The target is a GLPGLI family protein from Flavobacterium, and the sequence used may be a single domain of it. The site combines strands bearing aromatic and aliphatic side chains with an adjoining acidic loop. The binder is a 125-residue nanobody, numbered sequentially rather than by an antibody scheme. Every structure and binding outcome here is computed, not measured.

Target sequence: MINKSVLLFLFLSLTTFSQNNFDFVKINYKSFLLDEREEYGCFLYEETTLVTSNLKSFYYEKARDTIIQTMSMGEMDNTSATYNFTYFKDFEKKQVYLNRDYGLKKIIIDSTNNIKWEITKNRKKVMGYSCQEAKGVFRGRNYKAYFLKDIPISNGPFKFDGLPGIILKVQSDDGSVNIEAYEIEYNKDVKFNFSNPFEGKDTATWYEFKEFYKRRLEKVKNYNPEDGMSFSIPIGYIEKFVDE

Starting nanobody, the initial lead: QVQLVESGGGSVQAGGSLRLSCAASGNVSKLLLMGWFRQGPGKEREGVASIVKEIDYTYYTDSVKGRFTISQDNAKNTIYLQMNSLKPEDTAMYFCAGATLGRILLLAAKFYDYWGRGTQVTVSS

Structure prediction before any mutation:
């Protein structure tokens, strides 16, 4: 009964809020991420969720829905995201906070609206919606994004934002990044706590993170594998942390 | 609960071509990946080609790039391996494999959950 009640509520929310009369939206994405480095042939599948208003958002692995829902009711420890990543955006401060730190052990602060988009005349259907195409470059890749003006929230999955509507699909030209929405929930008169879950935590700037990553990468490159050990560092899959 | 059945193996002269097929049945909706692996005499099983089914992304081991092509027919839940310009070193038992894990190396056998029985490919000089 609880699951049927939740499903009914979601369907009613979709029909009643399709005219931009909502406080926030929740969007579920599928991500197919590939490591373009030939030697690894790596594949990562993630399901992620964006909960967003015009001013603030959470973007996280879908497995964390229970934790995020608890935070919105003012209850939980949001620092337990070590393996389930969380990105918090504050558009008034133009900041993105993330706990995906690659060993830095600090909350990383990055910027919103970090992409210069070229909106094209091309359109593509996503979930049956006719979306507008935009092209942009972000940290080592060329992207096409598909956004829906009918949801006039300038946000999207991961660090993709800055278009005049919600981004429902992102695809890199090299084929390595593939993110597509599969579910939209409209919410009105439902309280959601958009407080920064990383308030008071130890932080680093994006520049400091990149310098940390460069030094760690150099340490791995100087490692001699002849003793039978192999050593690698994780990559971002979506954004490149070092210049080519 | 996923069954994989290979077909299309056989013997061919060097420079020839063969096309392998692998039909998937059962609970196929959970497969994120399918691929081809091979095992030559006295050798470890090695990855040949794989495909990320939803986005039709293909990946190949270096020794077959430009000669082999993996493809799929989603209506038939089938993948194919078109093998051209065959060499004697391509002689092996070829296995179809499927994976449901969301974080893997595309050509590493240990990440694939489902396996076919194999089909023999023999390339004579």
């Amino acid at each position: 009964m609880i699951n049927k009640s939740v499903l009914l509520f979601l369907f009613l929310s979709l029909t009643t809020f399709s005219q931009n009369n909502f406080d926030f939206v929740k969007i579920n994405y599928k991500s197919f991420l590939l490591d373009e480095r030939e030697e690894y042939g790596c594949f990562l599948y993630e399901e992620t969720t964006l909960v967003t208003s015009n001013l603030k958002s959470f973007y996280y692995e879908k497995a964390r829905d229970t934790i995020i829902q608890t935070m919105s009711m003012g209850e939980m420890d949001n620092t337990s995201a070590t393996y389930n990543f969380t990105y918090f955006k504050d558009f008034e401060k133009k900041q993105v906070y993330l706990n995906r730190d690659y060993g830095l052990k600090k909350i990383i602060i990055d910027s919103t609206n970090n992409i210069k988009w070229e909106i094209t005349k091309n359109r593509k259907k996503v979930m049956g919606y006719s979306c507008q195409e935009a092209k942009g470059v972000f940290r080592g890749r060329n992207y096409k994004a598909y956004f829906l003006k009918d949801i006039p929230i300038s946000n999207g999955p991961f660090k993709f934002d800055g278009l005049p509507g919600i981004i429902l699909k992102v695809q890199s030209d090299d084929g390595s990044v593939n993110i597509e929405a599969y579910e939209i929930e409209y919410n009105k008169d439902v309280k959601f706590n958009f407080s920064n879950p990383f308030e008071g935590k130890d932080t680093a700037t994006w520049y400091e993170f990149k310098e940390f990553y460069k030094r760690r990468l150099e340490k791995v490159k100087n490692y001699n594998p002849e003793d039978g050990m192999s050593f690698s560092i994780p990559i971002g899959y979506i954004e490149k942390f070092v210049d080519e | 609960q996923v069954q994989l059945v290979e077909s299309g193996g056989g013997s061919v002269q060097a420079g020839g071509s063969l096309r392998l097929s692998c039909a998937a049945s059962g609970n196929v909706s959970k497969l994120l990946l399918m691929g081809w692996f091979r095992q030559g005499p006295g050798k470890e099983r090695e990855g040949v080609a794989s495909i990320v089914k939803e986005i039709d992304y293909t990946y190949y081991t270096d020794s077959v790039k430009g000669r082999f092509t993996i493809s799929q027919d989603n209506a038939k839940n089938t993948i194919y391996l078109q093998m051209n310009s065959l060499k004697p070193e391509d002689t092996a038992m070829y296995f179809c494999a499927g994976a449901t894990l969301g974080r893997i190396l595309l050509l590493a056998a240990k990440f694939y959950d489902y396996w076919g029985r194999g089909t023999q490919v023999t390339v004579s000089s």

How do E54S and R103W together alter the way the binder recognises the target? The binder's Glu54, in CDR2, rests against target Phe32, and its Arg103, in CDR3, lies against target Leu44.

Prediction: Recognition worsens sharply, and no reliable pose emerges. Both original residues have aliphatic stems that can cover a hydrophobic neighbour. Serine may be too short for this, or tryptophan too bulky, but the effects cannot be separated.

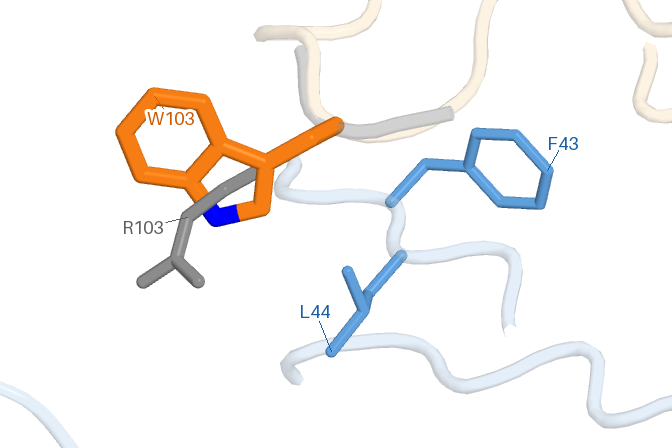
R103W near target Phe43 and Leu44, overlaid on the earlier pose, with the old side chain gray, the new one orange and target residues blue. Each close-up shows one of several predicted models, with close polar atoms joined by dashes; the text counts only contacts that most of the models share.

Do L33I and I55Y strengthen the binder's hold? Leu33 in CDR1 touches target Phe43, while Ile55 in CDR2 touches target Phe32 and Asn178.

Prediction: No, binding gets much weaker, and the complex cannot be modelled with confidence. Isoleucine moves a branch closer to the backbone and tyrosine adds a large ring; either could upset a close fit.

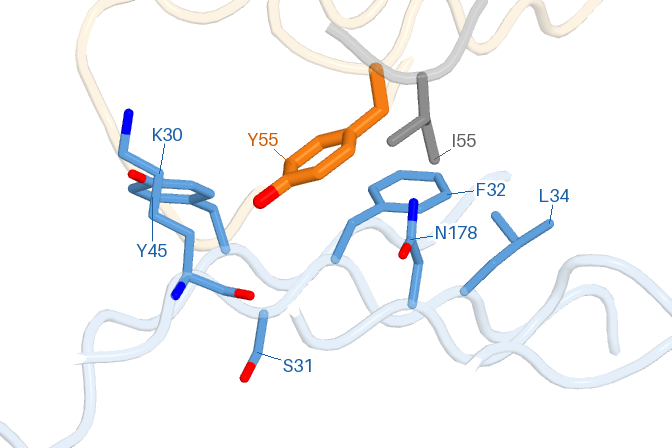
I55Y with target residues including Phe32, Leu34 and Asn178.

Is G102M worth making? Gly102 in CDR3 forms a backbone-to-backbone hydrogen bond with target Tyr45.

Prediction: Probably not; binding is expected to fall. The hydrogen bond survives, methionine adds packing against Tyr45, and the binder gains contacts with target Glu36, Tyr40 and Gly175. These gains do not explain the decline. Perhaps the loop needs glycine's backbone freedom.

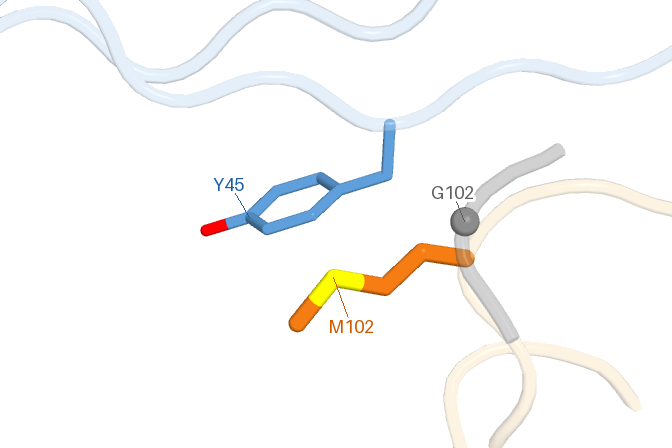
G102M beside target Tyr45.

What do I55F and G102N do to recognition? They replace the binder's isoleucine against target Phe32 and Asn178, and its glycine bonded to target Tyr45.

Prediction: Recognition deteriorates greatly, leaving no trustworthy pose. A ring may crowd position 55, or asparagine may restrict the backbone at 102. Both ideas fit the earlier candidates, but neither is isolated here.

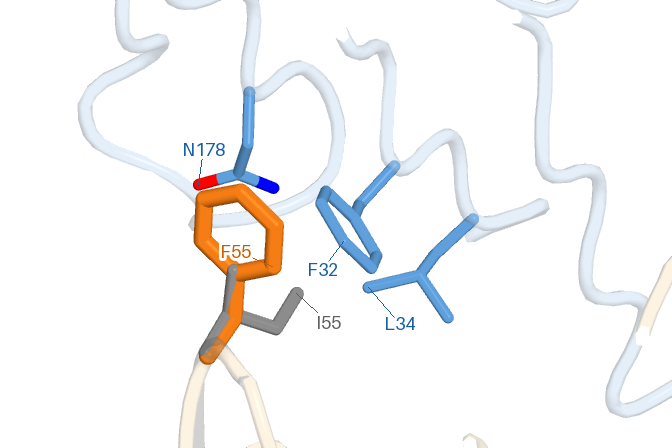
I55F overlaid on the earlier pose, near target Phe32, Leu34 and Asn178.

Does Y59L tighten the binder's grip? Tyr59 in CDR2 hydrogen-bonds to the backbone of target Glu38 and lies against target Gly41.

Prediction: No, binding weakens. Leucine only grazes Gly41, and its side chain cannot form hydrogen bonds. This loop probably suits a flat ring with a polar group better.

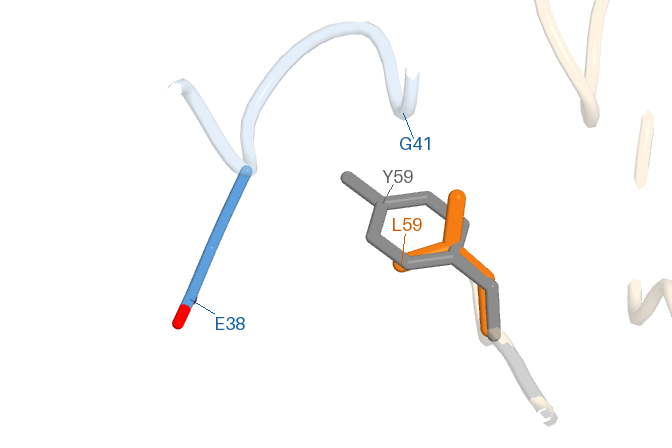
Y59L near target Glu38 and Gly41, with the old binder overlaid on the new pose.

Are I55S and L106N worth trying together? Ile55 contacts target Phe32 and Asn178. Leu106 in CDR3 pairs its backbone with target Gly41 and also packs against that residue and Phe43.

Prediction: Probably not; a steep fall in binding is expected, with no dependable pose. Both mutations put polar groups where hydrocarbon meets a phenylalanine. Lost hydrophobic packing is a likely cause, though each mutation's share is unknown.

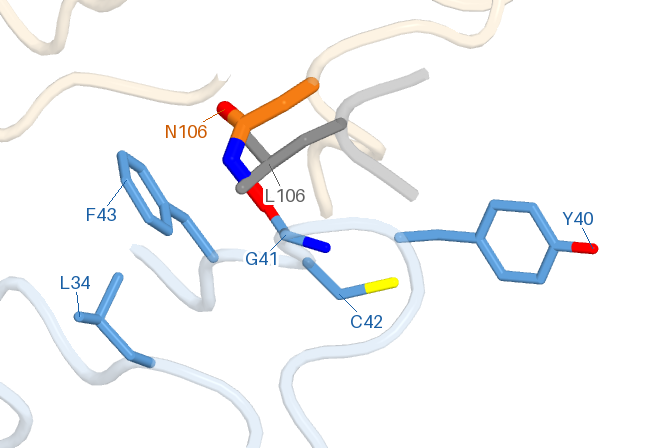
L106N with target residues including Tyr40, Gly41 and Phe43.

How does L33V affect recognition? The binder's Leu33 sits against target Phe43.

Prediction: Recognition improves, and this candidate becomes the current lead. Valine keeps the Phe43 contact, so the contacts offer no clear explanation. A shorter side chain may let the surfaces settle together more comfortably.

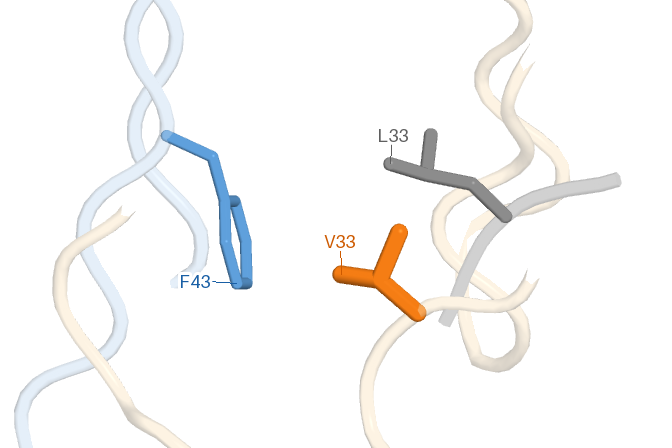
L33V beside target Phe43.

Does L105H strengthen the hold of this Val33 binder? Leu105 in CDR3 lies against target Tyr40 and Cys42.

Prediction: No, binding stays roughly where it is, and the current lead keeps leucine. Histidine hydrogen-bonds to the Tyr40 backbone and touches Tyr40 and Gly41. The binder's Tyr59 gains a bond to the target's Glu38 backbone but loses its packing on Tyr40, while binder Tyr57 loses its bond and packing with target Glu36. These changes may cancel out.

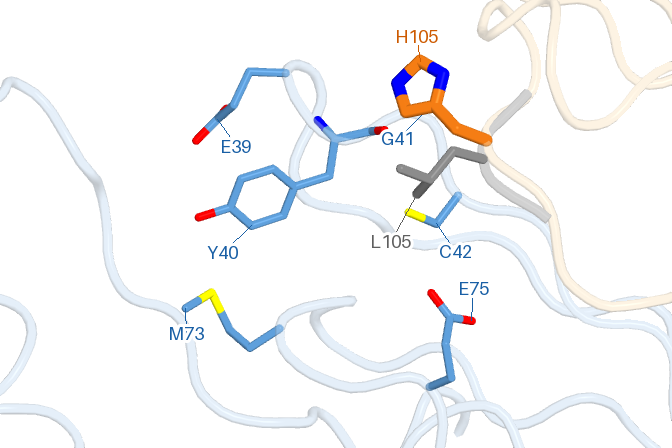
L105H with target residues including Tyr40, Gly41 and Cys42.

Would L106Y with L107I be worthwhile in CDR3? In the current lead, Leu106 forms backbone hydrogen bonds with target Tyr40 and Gly41 and packs against Gly41 and Phe43. Leu107 both bonds to the Tyr40 backbone and rests against that residue.

Prediction: Probably not; binding is expected to drop substantially. Tyrosine keeps the Gly41 bond and adds contact with target Cys42, but isoleucine merely brushes Glu39 and Tyr40. Both backbone bonds to Tyr40 disappear, as do binder Leu105's contact with it and binder Tyr59's bond to Gly41. Either new shape could be prying CDR3 away from the loop.

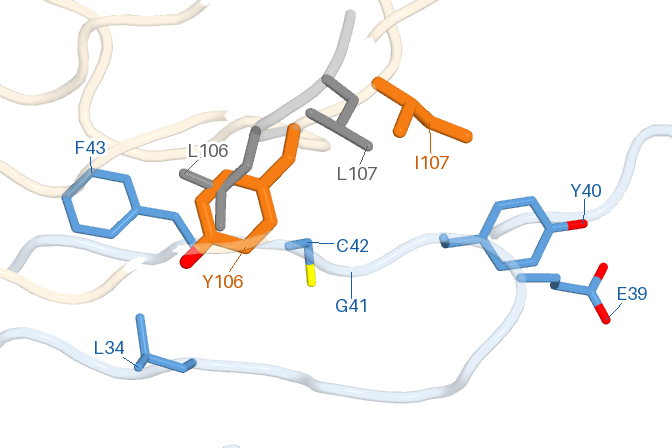
L106Y and L107I with target residues including Tyr40, Gly41, Cys42 and Phe43.

How does Y59G change recognition? In the current lead, Tyr59 touches target Glu36, Tyr40 and Gly41 and hydrogen-bonds to the backbones of Glu39 and Gly41.

Prediction: Recognition becomes far worse. Glycine makes no lasting target contact, and new contacts from binder Ile55 to target Leu34 and binder Leu105 to target Glu38 do not compensate. Removing the side chain probably costs both the hydrogen bonding and the packing that leucine partly retains.

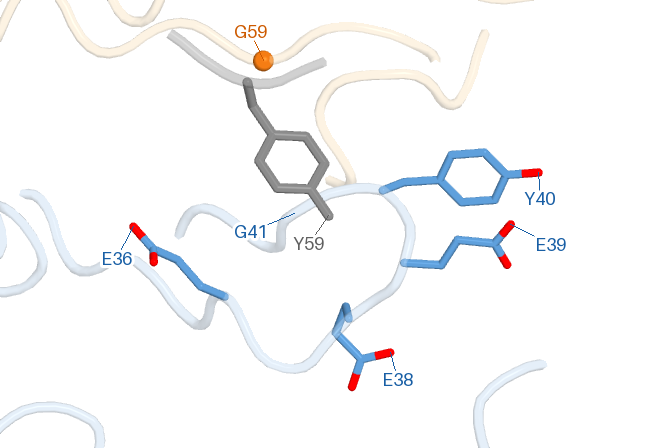
Y59G beside target Glu36, Glu38, Glu39, Tyr40 and Gly41.

Do Y59H and F111G strengthen binding? The binder's Tyr59 engages the target loop from Glu36 to Gly41, whereas its Phe111, in CDR3, has no persistent target contact.

Prediction: Yes, binding strengthens, and both mutations join Val33 in the current lead. Histidine keeps the bond to the Glu39 backbone and the packing on Gly41. Gly111 makes no steady contact either, and binder Asp62 now lies near the like-charged target Glu39. Histidine plausibly supplies the polar ring that leucine and glycine lack, but the gain could also come from Gly111 reshaping CDR3.

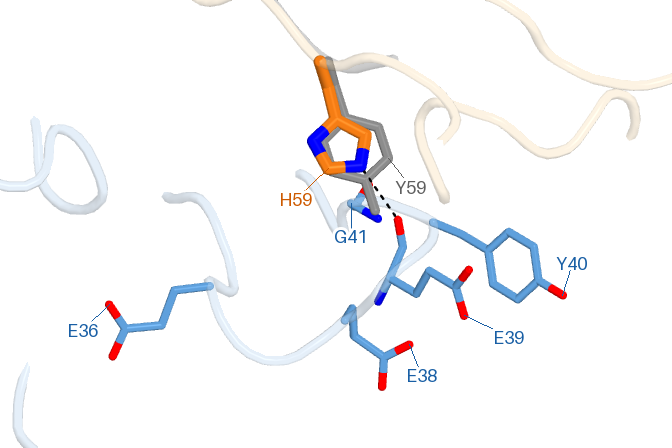
Y59H beside target Glu36, Glu38, Glu39, Tyr40 and Gly41.

Is there value in adding I55V and L105W? The binder's Ile55 meets target Phe32 and Asn178, and its Leu105 meets target Tyr40 and Cys42.

Prediction: Probably not; weaker binding is expected. Valine keeps both partners, and tryptophan keeps its two while also reaching target Glu38 and Met71. The contacts do not account for the loss. Valine may fill its space less well, or tryptophan may be awkward to accommodate.

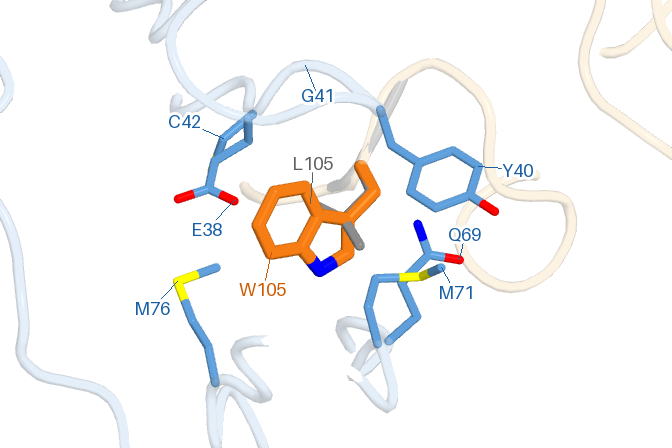
L105W near target Glu38, Tyr40, Cys42 and Met71, with the old binder overlaid on the new pose.

What does L32V do to recognition? Leu32 in CDR1 touches both Phe43 and Tyr45 of the target.

Prediction: Recognition suffers badly, and no convincing pose is found. Valine may be too short to span the two rings. The same substitution helps at neighbouring position 33, so the preferred size appears very local.

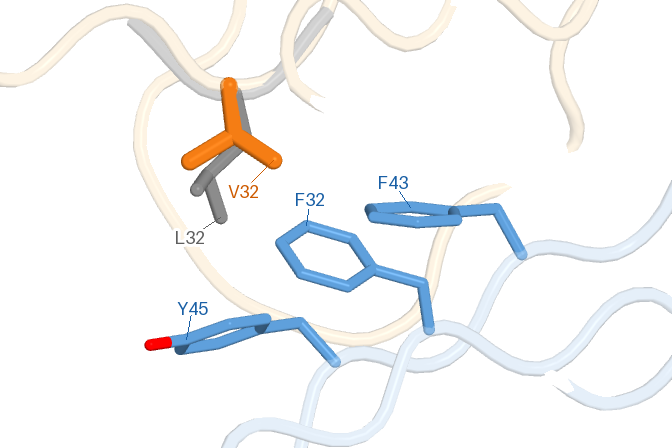
L32V overlaid on the earlier pose, near target Phe32, Phe43 and Tyr45.

Does V52N give the binder a firmer hold? Val52 in CDR2 sits against target Phe32 and Phe43.

Prediction: No, binding is much weaker and the pose becomes uncertain. Burying an amide against two phenyl rings probably strips away its water without supplying replacement hydrogen bonds.

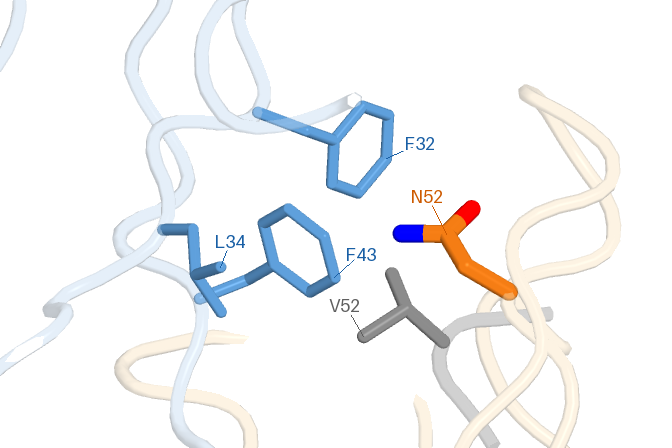
V52N near target Phe32, Leu34 and Phe43.

Is L105K worth adding? The current lead's Leu105 still contacts target Tyr40 and Cys42.

Prediction: Probably, yes. A gain in binding is expected, and this candidate takes the lead. Lysine keeps the Tyr40 contact but gives up Cys42. Elsewhere, binder His59 gains a hydrogen bond to target Glu36, while framework Thr61 and the backbone of Asp62 bond to target Glu39. Lysine makes no direct salt bridge, but its positive charge may suit the acidic loop in a way that leucine, tryptophan and largely neutral histidine do not.

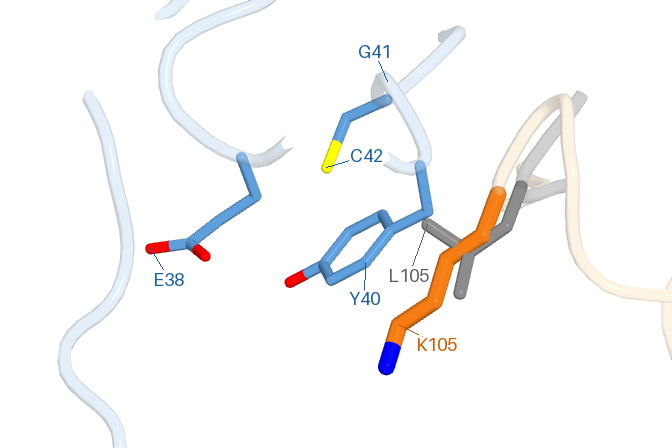
L105K near target Glu38, Tyr40, Gly41 and Cys42.

The best design overall carries L33V, Y59H, L105K and F111G. It is predicted to bind far better than the starting nanobody, with a confidently modelled interface.

Final sequence: QVQLVESGGGSVQAGGSLRLSCAASGNVSKLLVMGWFRQGPGKEREGVASIVKEIDYTHYTDSVKGRFTISQDNAKNTIYLQMNSLKPEDTAMYFCAGATLGRIKLLAAKGYDYWGRGTQVTVSS

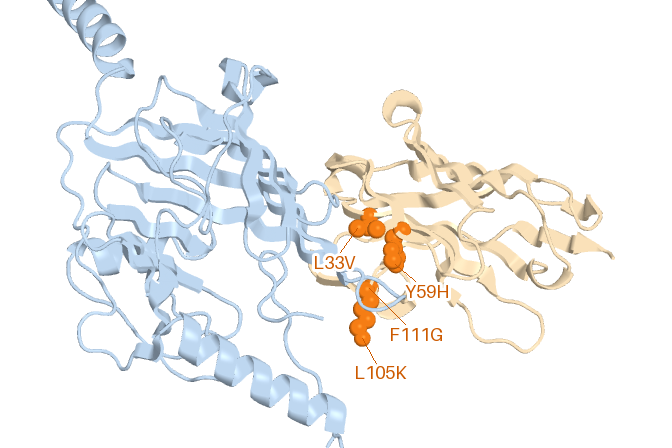
The final complex, with the target pale blue, the binder pale orange and side chains that differ from the start as orange spheres.

The predictions favor a binder that covers the target's aromatic patch of Phe32, Phe43 and Tyr45 with well-fitted aliphatic side chains: Leu32, Val33, Val52, Ile55, Ile104 and Leu106. CDR3 should keep its backbone bonds to target Tyr40, Gly41, Phe43 and Tyr45, which the best design makes through Gly102, Ile104, Leu106 and Leu107. Facing the acidic loop, the predictions favor a hydrogen-bonding ring at binder position 59 (histidine being tested only alongside Gly111) and lysine at 105, with Tyr57 and Thr61 bonding to target Glu36 and Glu39.

They disfavor shortening the binder's Leu32, making position 52 polar, placing methionine at 102 and removing the ring at 59. Changes at binder positions 54, 55, 103, 106 and 107 also warrant caution, although they fare poorly only in pairs and are never tested alone. Extra bulk and extra contacts do not by themselves improve predicted binding.